# Substitutions in an antibody Fv against a DUF3224 domain-containing protein

The target was a DUF3224 domain-containing protein from Actinomycetes.

Target sequence: MVEIGELLTEERGRTVGRRVVAIEGGAVKVEVTFHARGVHKGAAYENIGTYWSVAHPGGALYSEWMGGMKTDHGAGLATWRGFGAGRLGEGDVRTYRGSIITENATGELASLTGVLAIFEFSIDDNGDMLRRTWELS

Starting Fv, numbered sequentially along each chain: VH: QITLKESGPTLVKPTQTLTLTCTVSGFSLTRYAVHWIRQPPGKALEWLGVIDSYDKKSYNAAFMSRLTITKDNSKNQVVLTMNNMDPVDTATYYCAREHLWSFFPAYWGQGTLVTVSS VL: DIQMTQSPSSLSASVGDRVTITCKASQDIFYRVAWYQQKPGKAPKLLIYDAIRRHTGVPDRFSGSGYGTDFTFTISSLQPEDIATYFCQQNDFTLATFGQGTKLEIK

Here is the predicted structure of the unmutated complex.
């Protein structure tokens, strides 16, 4: 049985920009980069992430994600990648959900290596964002 | 409408345990963290601790030996317990909901004054 | 622990004046600062989060700036209803620390 486990990270931040980077199947592919700060097991970190989002018929959004994390005061480094989905027109806050795999995590972030995580990413029109990740076990 | 309301005793004797209840409405405790903050009369605010939407607790180190925060999501209540009260603990006690887009308390209760004296 | 040193401790200004209040952190806190307004007998209200962002419903005359250790809160044109004590706060995810406050009075 697949279960949602403990909260691994919680971060908040803001987007630094949006741009159209491709046209796929008659839809624009939009790139968004964000800079966030958060916490993992008491260790503060920064995360810089980029996702690409493509709208499909019916308002579904499909997305690919990647980024890097660095702890504020330690030797923690990590890279991560993932895939997610969301929907257009769900009120003032748009939410993506998906999965993330963290690679080569070191220091305070080392426990994230090889962990499959589920994420929830919320964003508004002002570019404020919130991301949480949970262990999938 | 987001509301928080602190309730409990207004007078406590030294060495007794204080228990305050924060009753919330207009949001879910499964979605938002709740902070406890106090303010001694005429003095600065002091952060006591937080319980997040997943029951993880963080406490100010100066109080953590005698401070416990718990919650009951179904009753919309967050409970502060502080042992071994002393007259220096006289303060207005606030609970506050964390802001959606930051880690800062954004929506505060009106506060309840707790006096610690013989 | 991170100390937040707020200055001045009190301030008198006239309606229409530009008011500036500062907070200095004892170590690098990046942008993790908030500013609150507290009127007598009332709970604090969040005005600015993450150094520069206005909370919902906060008038444009309130603004913040800074990064690292030095932070500034500004009221661009003081109004009579702005009489209050103003506090800064930092948050490092496991500890929050408030400044000692700045009492703002109208001349």

All structures and binding effects described here were computed, and none was measured.

## Heavy D52->N + heavy L100->F

In the starting design, which served as the reference, heavy D52 in CDR-H2 sat near the like charge of target E10, and heavy L100 in CDR-H3 made a backbone hydrogen bond to target R12. Following D52->N + L100->F, the Fv was predicted to bind far more weakly.

No reliable pose emerged, so contacts could not explain the loss. The bulky ring may have disturbed CDR-H3, but neither substitution was tested alone.

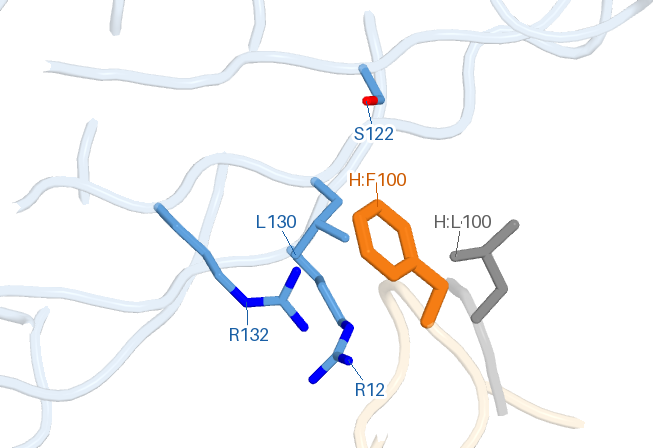
Heavy L100->F is overlaid on the reference pose near target R12, S122, L130 and R132, with the old side chain gray, the new one orange and target residues blue. These views use one predicted model apiece and draw its polar contacts as dashes; the text counts only contacts that most of the models share.

## Heavy E98->A + light Y49->E

Heavy E98 in CDR-H3 formed a salt bridge with target R12 while lying near target E10. Light Y49, a framework residue, hydrogen-bonded to target D128. Introducing E98->A + Y49->E gave far looser predicted binding.

The Fv could not be placed with confidence. Removing a salt bridge and setting an acid beside D128 were both plausible costs, though their shares could not be separated.

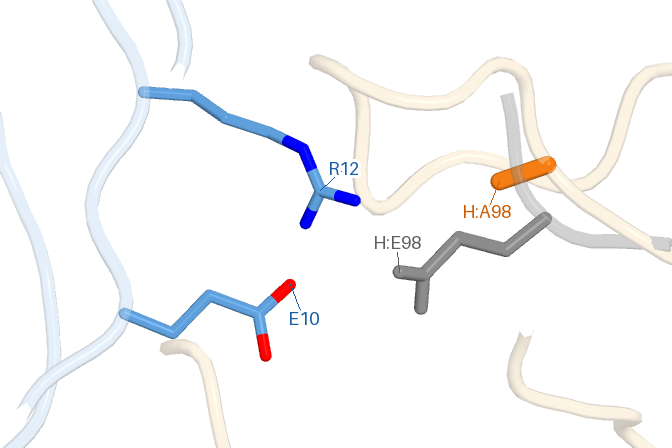
Heavy E98->A is overlaid on the reference pose beside target E10 and R12.

## Light R53->Y

Light R53 in CDR-L2 made a salt bridge with target D128 and lay against target R14 despite their shared charge. With R53->Y installed, the design was modelled as a far inferior binder.

Its binding geometry was uncertain. Neutral tyrosine could not keep the salt bridge, which probably mattered more than any relief from repulsion by R14.

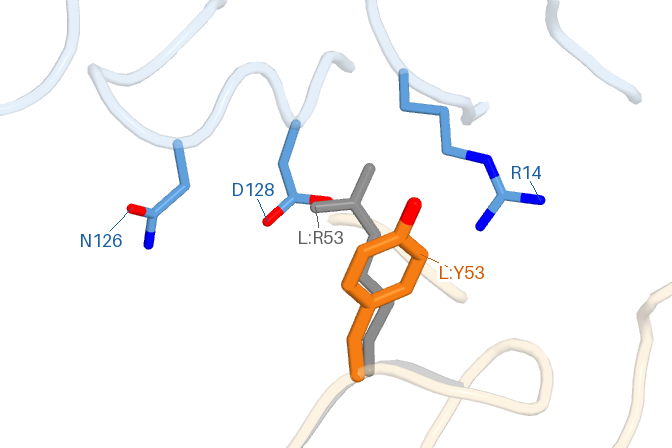
Light R53->Y is shown on the reference pose with target R14, N126 and D128.

## Light Y49->K

This design changed only light Y49, the framework hydrogen-bond partner of target D128. With Y49->K in place, the target was predicted to be engaged far worse than by the reference.

No dependable pose resulted. Lysine's charge should have complemented D128, so the loss suggested that tyrosine's shape and precisely placed hydroxyl counted for more.

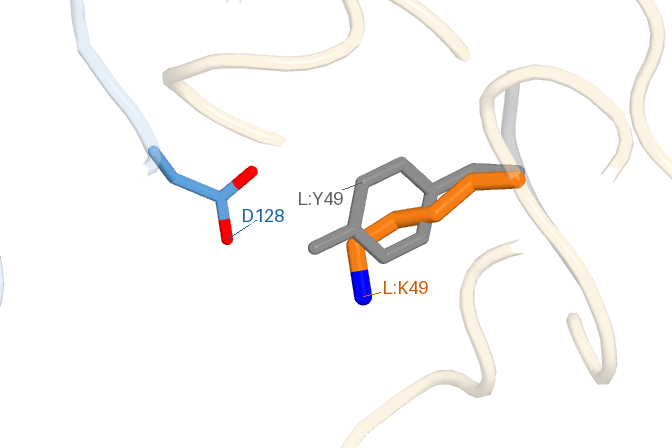
Light Y49->K is shown on the reference pose beside target D128.

## Light F30->L + light R32->K

In CDR-L1, light F30 rested against target R37 and D72, while light R32 formed a salt bridge with D72 close to the positive R37. Following F30->L + R32->K, the Fv was expected to bind far more weakly.

The new contacts could not be assigned. Both substitutions kept the broad chemical class, so altered shape or reach at either position may have been responsible.

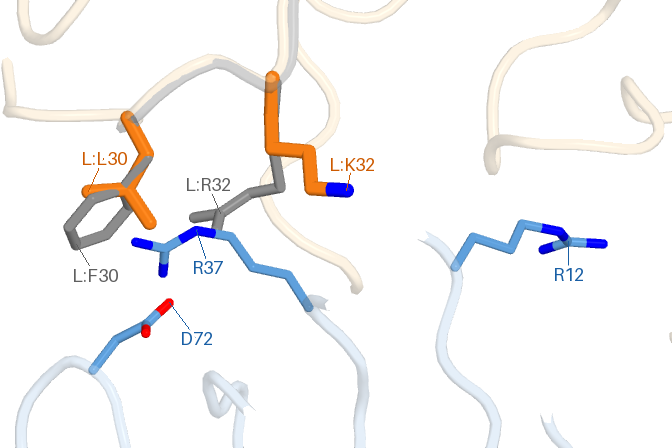
Light F30->L + light R32->K are overlaid on the reference pose near target R12, R37 and D72.

## Heavy W101->F

Heavy W101 in CDR-H3 lay across target V93, S122, I123, D124, D128, M129 and L130, and hydrogen-bonded to D124. Introducing W101->F led to far looser computed binding.

The resulting pose was unreliable. Phenylalanine lacks the indole NH and covers less surface, so it probably could neither bond to D124 nor fill this broad patch of strands.

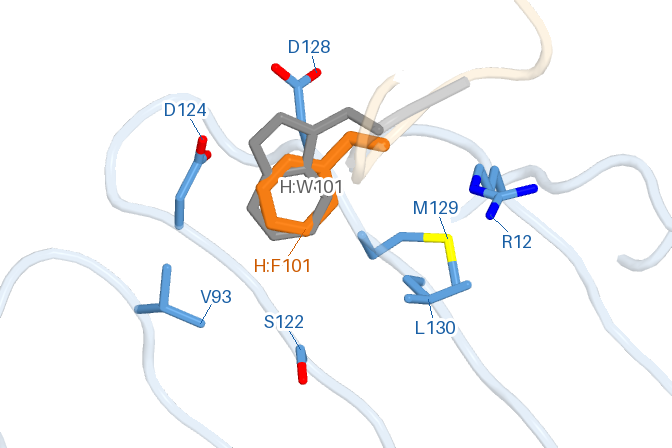
Heavy W101->F is shown with target R12, V93, S122, D124, D128, M129 and L130.

## Light F30->S

Here light F30 alone was replaced, exchanging the ring against target R37 and D72 for a small polar side chain. With F30->S installed, the design was predicted to be a far inferior binder.

There was no trustworthy pose to inspect, but serine probably left too little surface for packing. The starting design remained the reference.

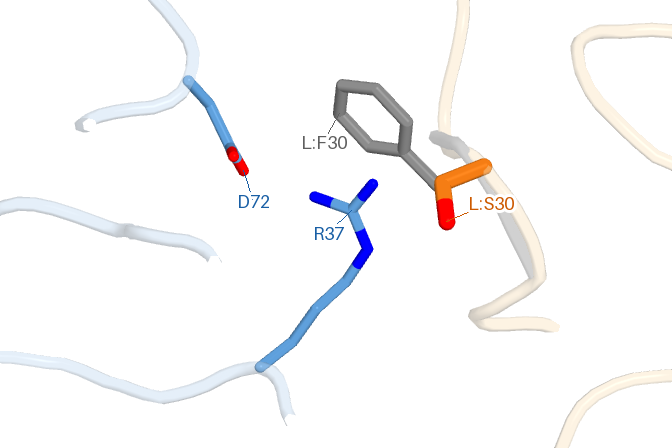
Light F30->S is overlaid on the reference pose beside target R37 and D72.

## Light R32->W

This design placed a large neutral ring at light R32, which had paired with target D72 while sitting near target R37. With R32->W in place, the target was predicted to be engaged far better, and this design became the reference.

Light W32 packed against target G13, A36 and R37 and hydrogen-bonded to E46. Nearby, light F30 traded target R37 for E46, and light Y31 gained contact with target R14. Added packing and relief from repulsion probably outweighed the lost salt bridge.

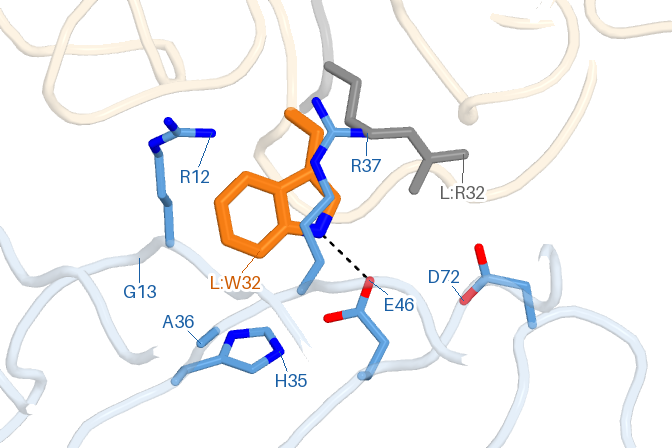
Light R32->W is shown with target R12, G13, H35, A36, R37, E46 and D72.

## Light F93->Q

In the new reference, light F93 in CDR-L3 rested on target R37, G38 and A44. Following F93->Q, the Fv was predicted to bind far more weakly.

Glutamine touched only target V39, and the hydrogen bonds from light Y31 to target H35 and from light W32 to target E46 disappeared. The ring's packing had apparently been given up with little in return.

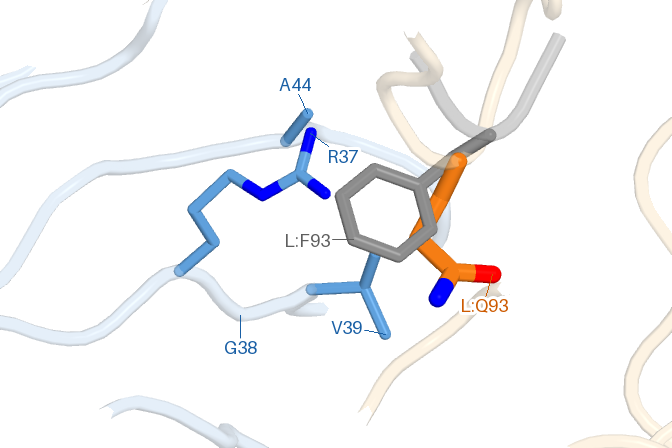
Light F93->Q is shown with target R37, G38, V39 and A44.

## Light I52->D

Light I52 in CDR-L2 presented a nonpolar side chain to target R14. Introducing I52->D gave tighter predicted binding, and the substitution joined light R32->W in the reference.

Aspartate formed a salt bridge with R14, probably a better match for that charged residue. Light Y31 switched its hydrogen bond from target H35 to the R14 backbone, while light W32 gained contact with H35 and lost its bond to target E46.

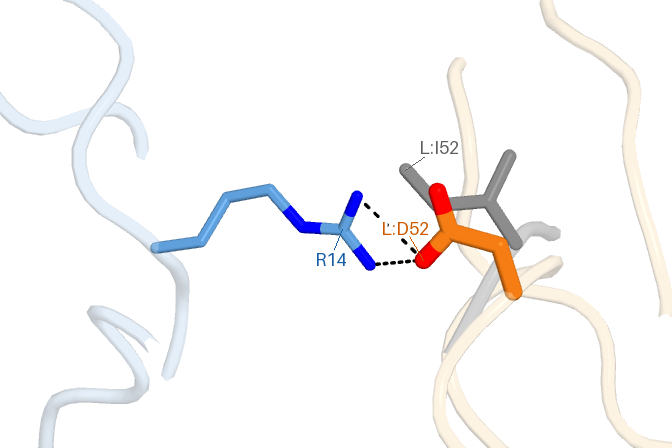
Light I52->D is shown beside target R14.

## Heavy D52->S + light F93->R

Heavy D52 still sat near the like charge of target E10, and light F93 still covered target R37, G38 and A44. With D52->S + F93->R installed, the design was modelled as a superior binder, and both substitutions entered the reference.

Serine only grazed E10, while light R93 formed a salt bridge with it despite the nearby target R12. Heavy K56 also paired with target E6, and light D92 settled against target R37. Removing an acid and adding a base probably suited E10, and arginine, unlike glutamine, offered a charge pair in exchange for the ring. Neither substitution could be credited alone.

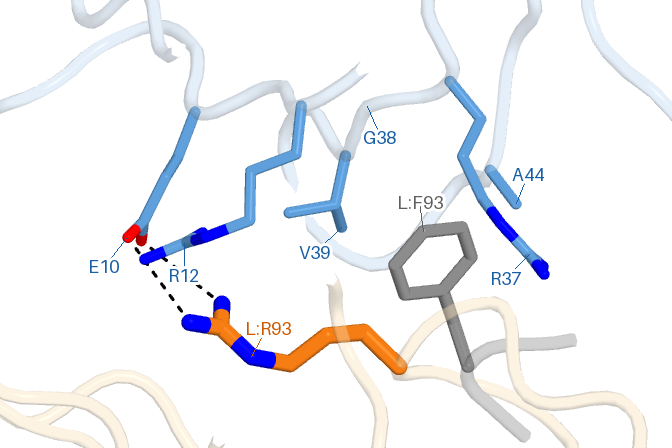
Light F93->R is shown with target E10, R12, R37, G38, V39 and A44.

## Light D50->E

Light D50 in CDR-L2 made a backbone hydrogen bond to target R14 and lay near target D128. With D50->E in place, the target was predicted to be engaged worse than by the reference.

Glutamate kept both features and added a salt bridge to R14. However, light Y31 lost its bond to the R14 backbone and its packing against target H35, and light W32 exchanged target E46 for G13. The longer side chain may have unsettled CDR-L1 enough to outweigh the new bridge.

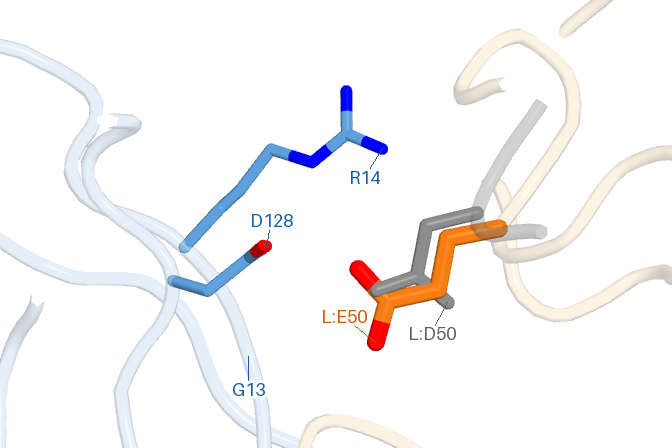
Light D50->E is shown with target G13, R14 and D128.

## Heavy Y54->A + heavy S102->R

Heavy Y54 in CDR-H2 lay against target L7, R132 and W134, and heavy S102 in CDR-H3 made a backbone hydrogen bond to target R12. Following Y54->A + S102->R, the Fv was expected to bind far more weakly.

Alanine made no lasting contact. Arginine kept the backbone bond, added one to target G13 and paired with target D128, though close to the positive R14. The pose shifted, separating heavy K56 from target E6 and removing the contacts of heavy L100 and F103 with R12. Lost aromatic packing, crowding by arginine or both may have been responsible.

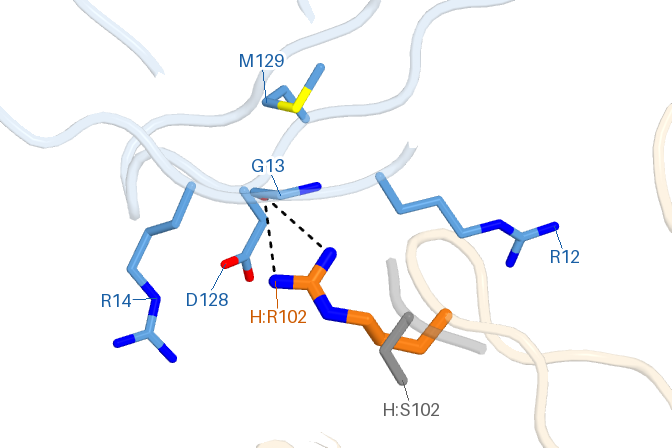
Heavy S102->R is shown with target R12, G13, R14, D128 and M129.

## Heavy F103->L + light Y31->I

Heavy F103 in CDR-H3 touched target R12, R37 and G38, while light Y31 in CDR-L1 packed against target R14 and H35 and hydrogen-bonded to their backbone. Introducing F103->L + Y31->I gave far looser computed binding.

Leucine retained only R12, and isoleucine only the packing against R14. Heavy K56 also lost target E6, and light F30 lost target E46. The smaller side chains probably could not span the same surface, though their effects were not separated.

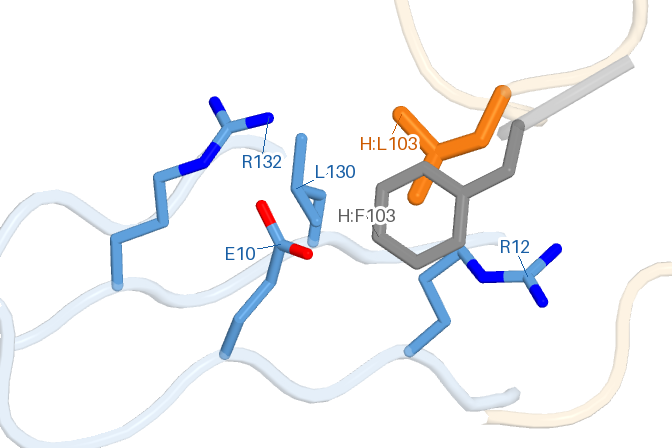
Heavy F103->L is shown with the reference overlaid on the new pose, near target E10, R12, L130 and R132.

## The overall best design and what the predictions favored

The best design carried heavy D52->S + light R32->W + light I52->D + light F93->R. It was predicted to bind far better than the start, through a confidently modelled interface.

Final Fv: VH: QITLKESGPTLVKPTQTLTLTCTVSGFSLTRYAVHWIRQPPGKALEWLGVISSYDKKSYNAAFMSRLTITKDNSKNQVVLTMNNMDPVDTATYYCAREHLWSFFPAYWGQGTLVTVSS VL: DIQMTQSPSSLSASVGDRVTITCKASQDIFYWVAWYQQKPGKAPKLLIYDADRRHTGVPDRFSGSGYGTDFTFTISSLQPEDIATYFCQQNDRTLATFGQGTKLEIK

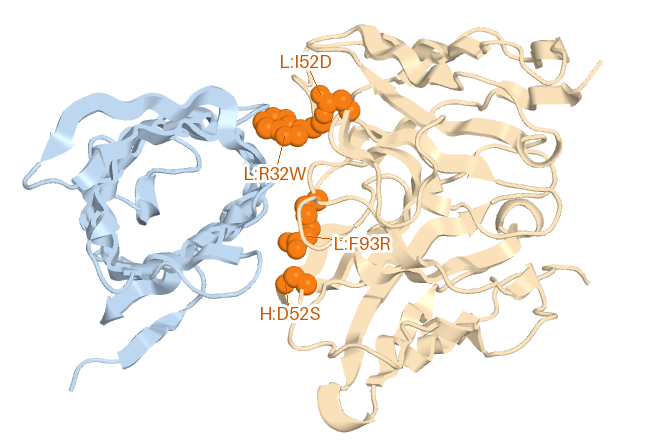
The whole final complex is shown with the target pale blue, the Fv pale orange and the side chains that differ from the start as orange spheres.

The predictions favored large aromatic side chains against the target's strands, most clearly heavy W101 on the patch around target D124 and light W32 beside target R37. Light F30 was worth keeping, as were heavy Y54, heavy F103 and light Y31, although those three were changed only in pairs.

They also favored matched polar partners: light Y49 and R53 for target D128, light D52 for target R14 and, on evidence from paired substitutions, heavy E98 for target R12 and light R93 with a small neutral heavy S52 for target E10. They argued against shrinking rings without a compensating interaction, replacing the partners of D128, keeping a positive charge at light position 32, and lengthening light D50 even to gain a salt bridge.